# Side-chain requirements of a minibinder for Cys-tRNA(Pro)/Cys-tRNA(Cys) deacylase

The surface that the binder covers is built mainly from strands and loops, where valine, leucine and other nonpolar side chains lie among lysine, arginine and histidine. It belongs to a Cys-tRNA(Pro)/Cys-tRNA(Cys) deacylase from the Terrabacteria group. The binder, a helical protein of 78 residues, lays its second helix across this surface, with further contacts from the adjoining loops and its third helix.

Target sequence: MGKKENKTNALRLLEQAGIGYDLHEFNVDEKILDHQINNNRENVYKTLVTQTNTKEYVVFVVQVDQTLDLKKAAKAVGAKKIEMVAQKNLLGLTGYVHGGCSPVGMKKSFPTFIGQSCLKYDRILCSAGRVGLLMKVDRESLINYVRAKVVDVEMRQ

Starting binder sequence: MSEEEEKRRNELKKEVQELIEELLEIIKNSPGGYSSDYYIFIDYYLYTIKDMVDYDDIEDLEKEVSFLRKLLKRLKSE

Co-folded model of the target and the binder:
């Protein structure tokens, strides 16, 4: 087990904070790795980076199969308008690439919101900061660490 | 953006959306469905692409189409 670059900034920071995690890894591009995850799709969350009409960046962590309701998101932030940040700008803003964007360990501190659906689960899965790498973490520990506000911003469609 | 580039971008967006819809339907109808670790990971990635499709440029859309076509071929062969 020599030197590895498999530990992301997100994982390093969680370890420094004493927050435990389980890792799930697979190769999306070429072949499926036989890793087990907690096969409940409902507790899987994606990280969306947005920008307000006043050019502030805001992070939303929402259930994977739901959509961020942009009108509810704008209301939750207190902005007139909010839009998704284009994929090509994510690396420079967050230090993560699309499909590998963790709510933990971004290059800058952004206000973070999490969809109220998360309250149903003790532990949730989200990106560990690399494509094909998910981390399962205690919900409250994650919320407290990233200082997330729990909000009603999710919609099914 | 030129008129030609906008046409190309719209064609790519349509293809990405159609590929994602077909892939999600395959996953939905597969034995085991969302209880399979394989399909949970694929589903996750499809939704991250779907969220960005209206904001992606031509280069990113071309990469996404290439990836989605390969994935569709793989899932149809299983």
């Amino acid at each position: 087990m020599g030197k590895k670059e498999n530990k992301t900034n997100a994982l390093r920071l969680l370890e420094q904070a004493g927050i435990g995690y389980d890792l799930h890894e697979f190769n999306v591009d070429e072949k499926i790795l036989d890793h087990q995850i907690n096969n409940n799709r409902e507790n899987v969350y994606k990280t969306l980076v947005t920008q307000t009409n006043t050019k502030e960046y805001v992070v939303f962590v929402v259930q994977v199969d739901q959509t961020l309701d942009l009108k509810k998101a704008a209301k939750a932030v207190g902005a007139k308008k909010i839009e998704m940040v284009a994929q090509k700008n994510l690396l420079g803003l967050t230090g993560y690439v699309h499909g590998g964007c963790s709510p933990v360990g971004m290059k800058k501190s952004f206000p973070t919101f999490i969809g109220q659906s998360c309250l149903k689960y003790d532990r949730i899965l989200c990106s560990a900061g690399r494509v094909g790498l998910l981390m399962k973490v205690d919900r409250e520990s994650l919320i407290n660490y990233v200082r997330a506000k729990v909000v009603d911003v999710e919609m099914r469609q | 953006m030129s008129e030609e580039e906008e046409k190309r971008r719209n064609e790519l967006k349509k293809e990405v959306q159609e590929l994602i819809e077909e892939l999600l339907e395959i996953i939905k109808n597969s034995p085991g469905g969302y209880s399979s670790d394989y399909y949970i990971f694929i589903d996750y990635y499809l939704y991250t692409i779907k969220d960005m499709v209206d904001y992606d440029d031509i280069e990113d859309l071309e990469k996404e189409v290439s990836f989605l076509r390969k994935l569709l071929k793989r899932l149809k062969s299983e």

All complexes are computed models, and the binding outcomes drawn from them are predictions rather than measurements. Each variant is made from, and compared with, the best design so far, called the template. Mutations always refer to the binder.

## 1. Y44V

Binder Y44, in the second helix, rests against target V44, K46, V64 and L134. Replacing it with valine is predicted to diminish binding greatly. Of those partners the valine keeps only V64, and binder T48 loses its hydrogen bond to target H98. A short, branched side chain probably cannot span the patch that the ring covers. The starting design remains the template.

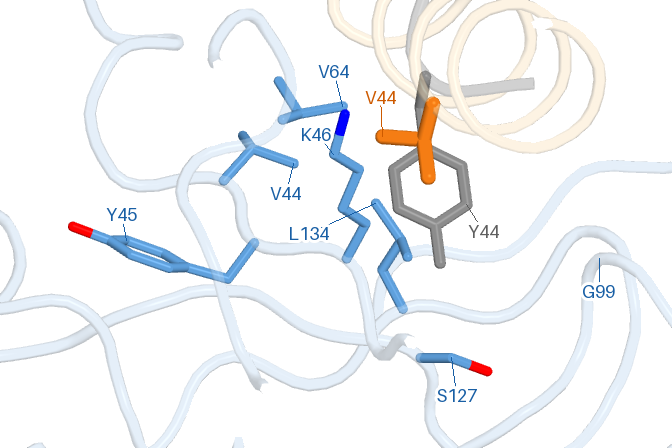
Y44V beside target V44, K46, V64 and L134, with the old side chain in gray, the new one in orange and target residues in blue. Here and below, any dashes link polar atoms that lie close in one sampled model; the description keeps to bonds found in a majority of the models.

## 2. Y34N and R74I

Binder Y34 lies in a loop against target R41, while binder R74, in the third helix, hydrogen bonds to the backbone of target D29. With both replaced, predicted affinity is about the same. The new residues only graze the target, but binder Y38 and I42 now meet target F26. The lost contacts may be dispensable or offset by these gains. Neither mutation is kept.

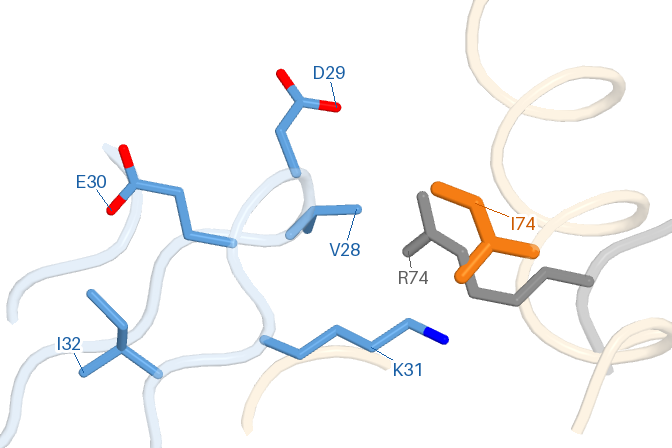
R74I near target V28, D29 and K31.

## 3. Y47I and D60A

Binder Y47, in the second helix, hydrogen bonds to target R41 and lies against V64 and D65. Binder D60, in the third, only brushes target Q87 and K88. The pair of mutations is computed to be strongly unfavorable. No reliable complex emerges from which to read new contacts. Loss of the tyrosine's ring and hydroxyl is the likelier cause, although the mutations are not separated.

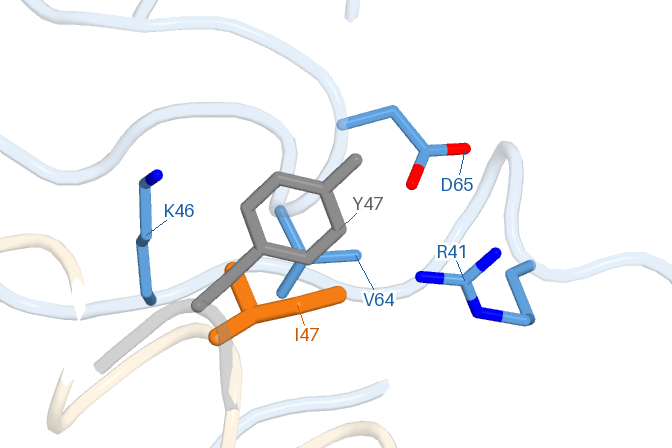
Y47I with target R41, K46, V64 and D65.

## 4. D51T

Late in the second helix, binder D51 forms a salt bridge with target K46 and touches L48. The threonine variant is predicted to bind more weakly. It still reaches L48 and hydrogen bonds to K46, but the bond between binder T48 and target H98 disappears. A neutral hydroxyl appears to be an incomplete substitute for a carboxylate beside this lysine.

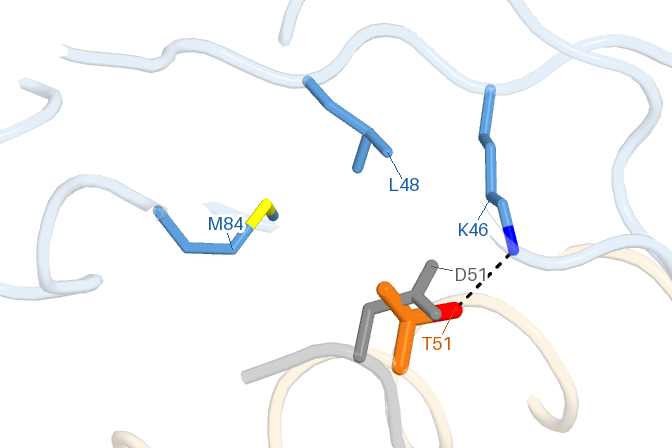
D51T with target K46, L48 and M84.

## 5. Y47I and D60G

Isoleucine again replaces the tyrosine that engages target R41, V64 and D65, this time with glycine at the peripheral binder position 60. Predicted affinity falls sharply, and the binder cannot be placed with confidence. The mutation shared with variant 3 points to Y47I, though glycine could also loosen the third helix.

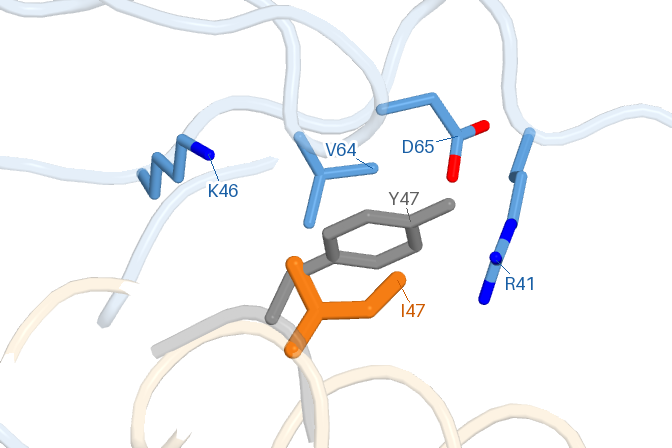
Y47I facing target R41, V64 and D65.

## 6. Y38I and E64Y

Binder Y38, in the second helix, contacts target I32, and binder E64, in the third, hydrogen bonds to target Q87. The predicted effect of changing both is neutral. Isoleucine preserves the I32 contact, while the new tyrosine keeps the hydrogen bond and leans on target Q87 and H98. Each replacement seems to do its predecessor's job, and the template is unchanged.

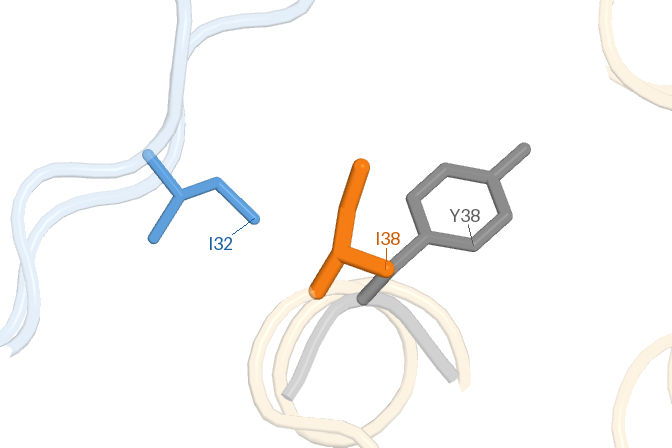
Y38I next to target I32.

## 7. F41M and D57S

Binder F41, in the second helix, sits against target H24, F26 and L134, and the binder's loop residue D57 pairs with target K88. This variant is predicted to bind about as tightly as the template. Methionine contacts target F26, G132 and L134, whereas serine finds no lasting partner. The flexible methionine plausibly stands in for the ring, and the salt bridge may contribute little. Neither mutation is carried forward.

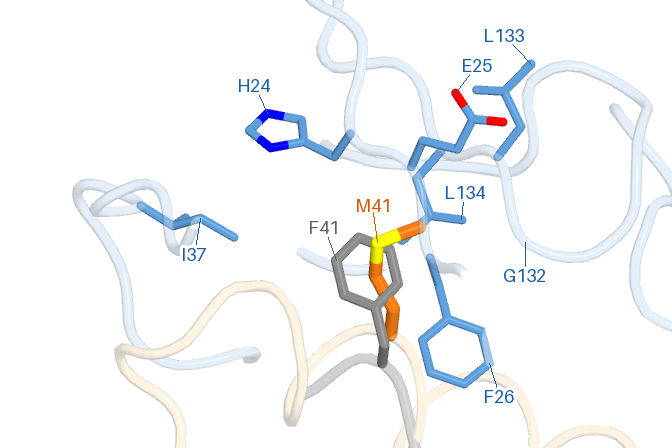
F41M among target H24, F26, G132 and L134.

## 8. F41L and D60Q

Leucine replaces the phenylalanine beside target H24, F26 and L134, and glutamine replaces the aspartate near target Q87 and K88. Together they are predicted to diminish binding severely. The modelled complex is too uncertain for contacts to explain why. Leucine's branched shape may fit less readily than methionine, but a contribution from D60Q cannot be excluded.

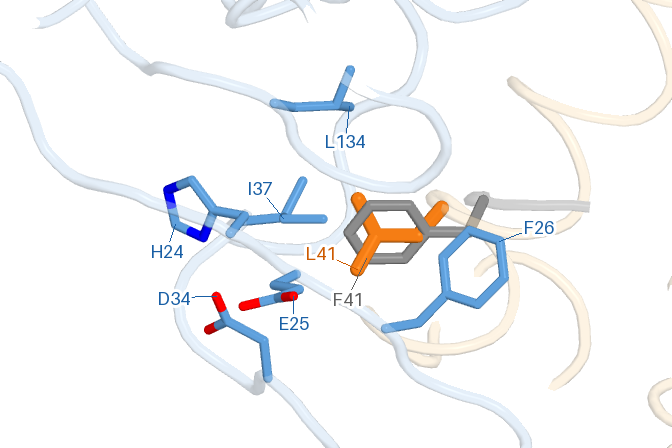
F41L with target H24, F26 and L134.

## 9. Y34E

Glutamate takes the place of the loop tyrosine that lies against target R41. Predicted affinity holds roughly steady. The glutamate maintains the contact and adds a salt bridge to the arginine. Such a pair may gain little overall, since both charges interact well with water when apart. The template keeps Y34.

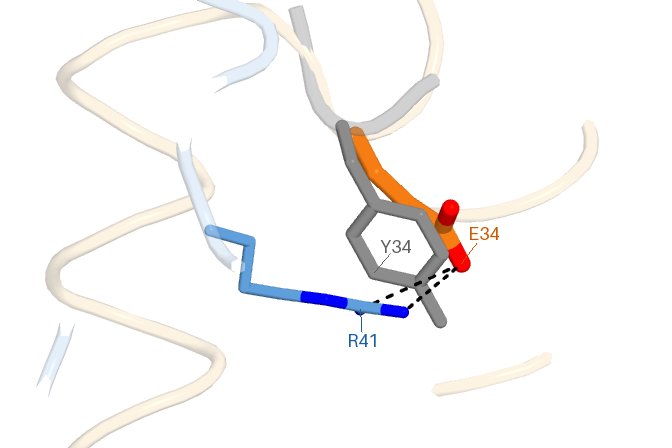
Y34E beside target R41.

## 10. T48K

Binder T48, in the second helix, is joined to target H98 by a backbone hydrogen bond. The predicted effect of lysine here is strongly negative. No dependable binding arrangement is found. A long, positive side chain would plausibly crowd the target loop around H98 and G99, and might also be repelled by target K46.

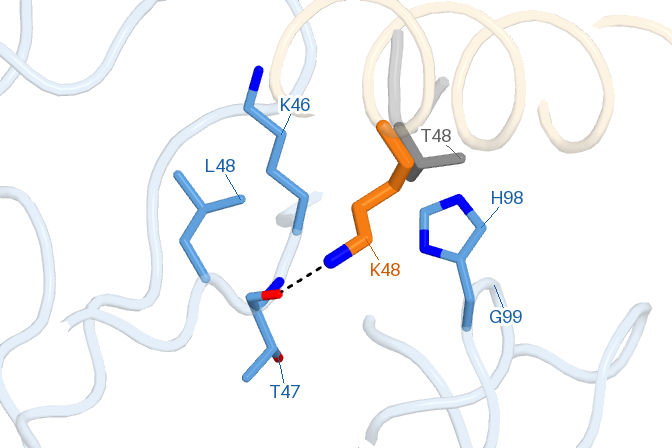
T48K with target K46, L48, H98 and G99.

## 11. D37I and D60T

Early in the second helix, binder D37 touches target Q36 and I37 and hydrogen bonds to the latter's backbone. Binder D60 scarcely reaches target Q87 and K88. The two mutations are predicted to boost binding, and this variant becomes the template.

The new isoleucine settles against target H24, H35 and I37, while binder S35 gains a main-chain hydrogen bond with target I37. Binder T60 stays marginal. Nonpolar packing at position 37 is therefore the likelier source of the gain, although this variant does not isolate it.

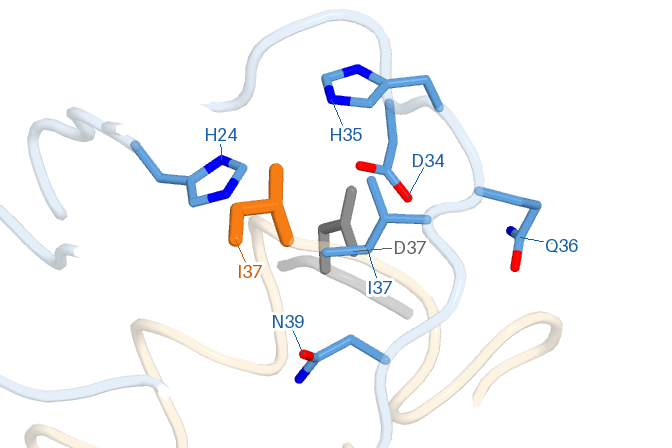
D37I among target H24, H35, Q36 and I37.

## 12. Y34Q and D51R

Binder Y34 contacts target R41, and binder D51 touches target L48 while pairing with K46. With glutamine and arginine in their places, predicted affinity falls steeply. The binder's position is unresolved. Reversing the charge beside target K46 is the probable cause, since position 34 has tolerated other polar residues.

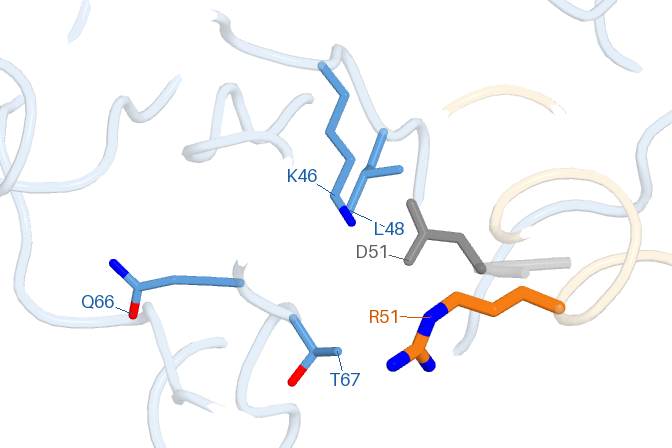
D51R near target K46 and L48.

## 13. Y44H

In the current template, binder Y44 lies on target K46, V64 and L134. Histidine is computed to be unfavorable. It retains these partners, reaches target V44 and hydrogen bonds to the backbone of target Y45. However, binder T48 loses its bond to target H98, and binder D51 its close packing with target K46. Y44V shows the same losses, suggesting that the full tyrosine helps seat the neighboring part of the helix.

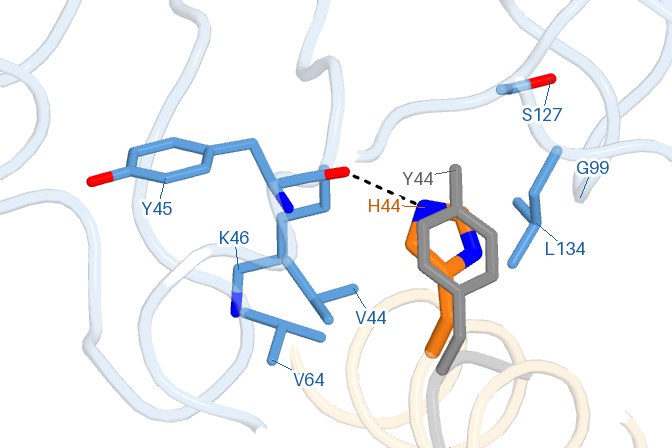
Y44H with target V44, Y45, K46, V64 and L134.

## 14. Y34E and I37D

Glutamate replaces the tyrosine next to target R41, and aspartate returns in place of the isoleucine that contacts target H24, H35 and I37. The variant is predicted to bind more weakly. The glutamate hardly meets R41, the aspartate rests on target Q36, and binder S35 loses its main-chain bond. Because Y34E alone is neutral on the earlier template, the result supports a preference for isoleucine at binder position 37.

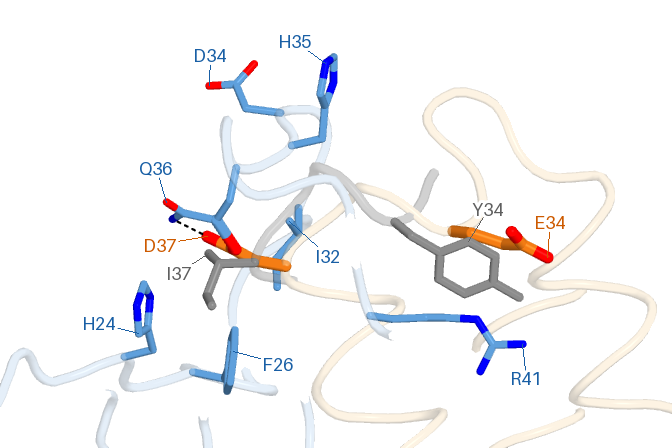
I37D and Y34E with target H24, H35, Q36 and R41.

## 15. I37D and T48P

The same reversion beside target H24, H35 and I37 is combined with proline at binder T48, which lies against target H98 and G99. This combination is computed to be highly unfavorable and yields no trustworthy complex. Proline lacks the amide hydrogen that a helix relies on, so it may distort the main binding helix and compound the loss of the isoleucine.

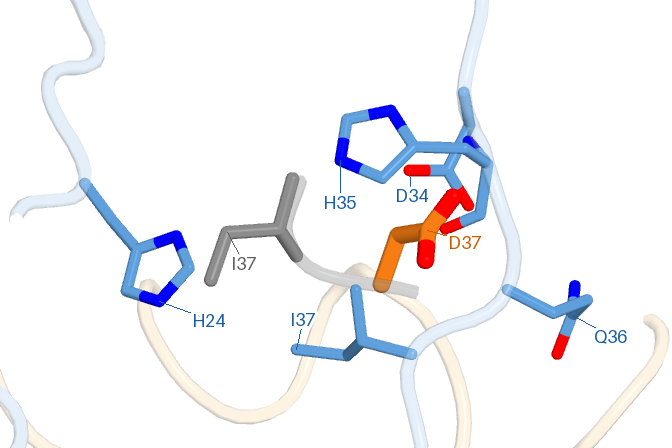
I37D near target H24, H35, Q36 and I37, with the variant superimposed on the earlier design's pose.

## 16. F41G

Binder F41 now contacts target F26, G132 and L134, and glycine removes its side chain altogether. Predicted affinity rises substantially, and the mutation joins the template.

The glycine only skims target F26 and L134, and binder Y38 leaves F26, but binder I42 and Y45 both gain contact with target V28. Removing the side chain may let this target loop settle differently against the helix. Since glycine usually destabilizes helices, the benefit presumably comes from its neighbors' fit. Size alone does not account for the differing methionine and leucine variants.

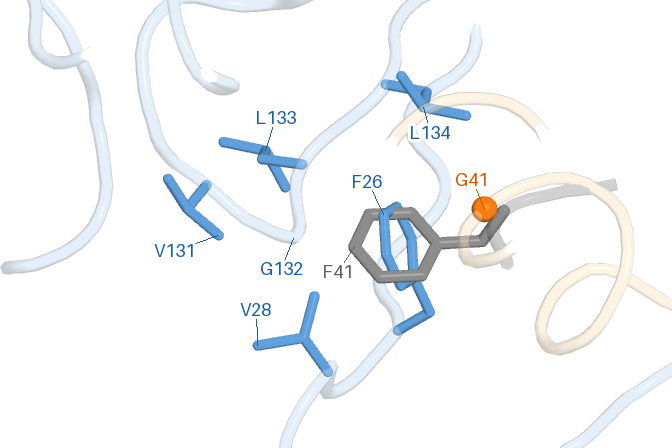
F41G with target F26, V28, G132 and L134.

## 17. I37Y and D51W

Binder I37 rests on target H24 and H35 and shares a main-chain hydrogen bond with the latter, while binder D51 engages target K46 and L48. Placing aromatic residues at both sites is predicted to diminish binding greatly. The model settles on no convincing placement. The pairing with K46 is necessarily forfeited, and either ring may be too bulky, but their separate effects are unknown.

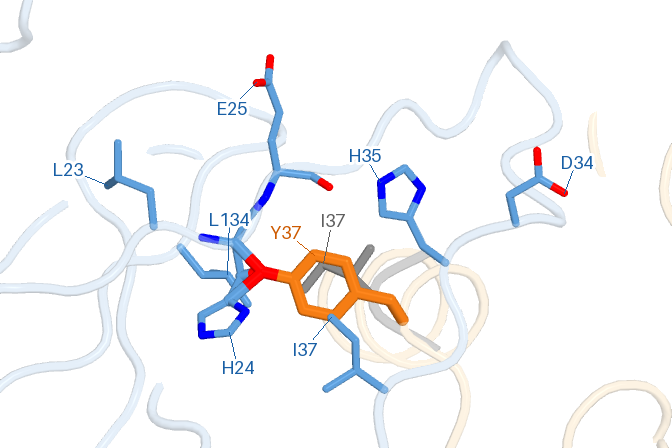
I37Y near target H24, H35 and I37.

## 18. G41N and D43G

Binder G41 lightly touches target F26 and L134, and binder D43, on the same helix, forms a salt bridge with target R41. The predicted effect of these mutations is large and negative. Asparagine contacts target F26, G132 and L134, much as phenylalanine does. The salt bridge is gone, as are the main-chain bonds that binder S35 and I37 make to the target. Refilling position 41, losing the charge and making the helix more flexible at position 43 could each contribute.

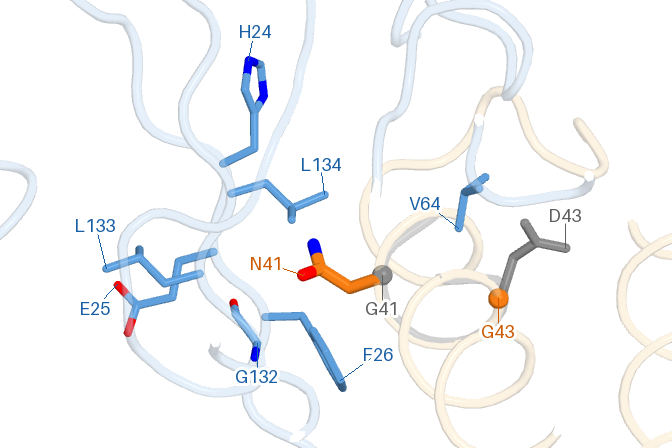
G41N and D43G with target F26, V64, G132 and L134.

## 19. E78N

The binder's terminal residue, E78, makes only glancing contact with target K31. Asparagine leaves predicted affinity essentially unchanged. Its contact with the lysine is just as tenuous, suggesting that charge matters little at this end of the chain. The mutation is not adopted.

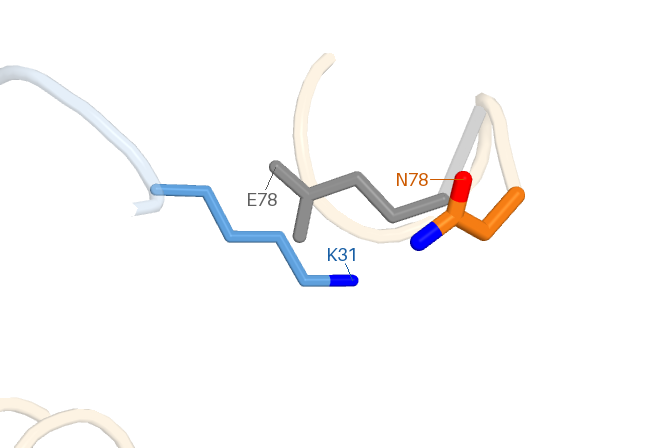
E78N beside target K31.

## The resulting design and the target's preferences

The best design is variant 16, which carries D37I, F41G and D60T. It is predicted to bind much more tightly than the starting design, and its interface is modelled with confidence.

Final binder sequence: MSEEEEKRRNELKKEVQELIEELLEIIKNSPGGYSSIYYIGIDYYLYTIKDMVDYDDIETLEKEVSFLRKLLKRLKSE

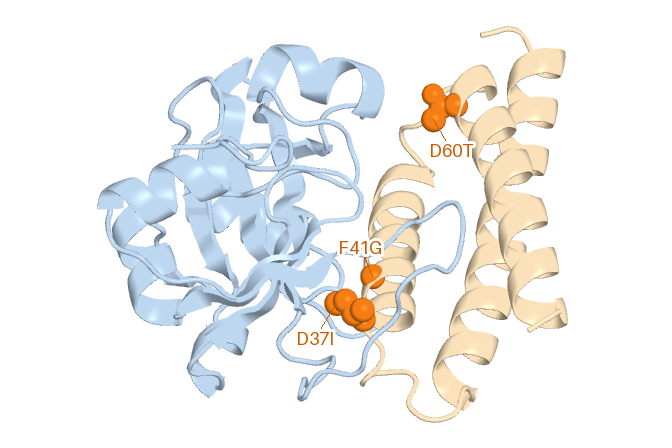
The whole final complex, with the target in pale blue, the binder in pale orange and side chains that differ from the start as orange spheres.

The predictions favor an interface carried by the binder's second helix. Position 44 is best served by a large aromatic residue spanning target K46, V64 and L134, and position 51 by a carboxylate paired with target K46. A compact threonine suits position 48, next to target H98 and G99. Tyrosine at 47 and aspartate at 43, both engaging target R41, also appear worth keeping, although that evidence comes from paired mutations.

Toward the start of the helix, the models favor isoleucine at 37, against target H24 and H35, and glycine at 41, with binder I42 and Y45 meeting target V28. Binder positions 34, 38, 57, 64, 74 and 78 accept at least some substitutions with little predicted change, and added contacts there bring no evident gain. The predictions argue against shrinking the central tyrosines, placing lysine or proline at 48, removing or reversing the charge at 51, returning aspartate to 37, and refilling the space opened at 41.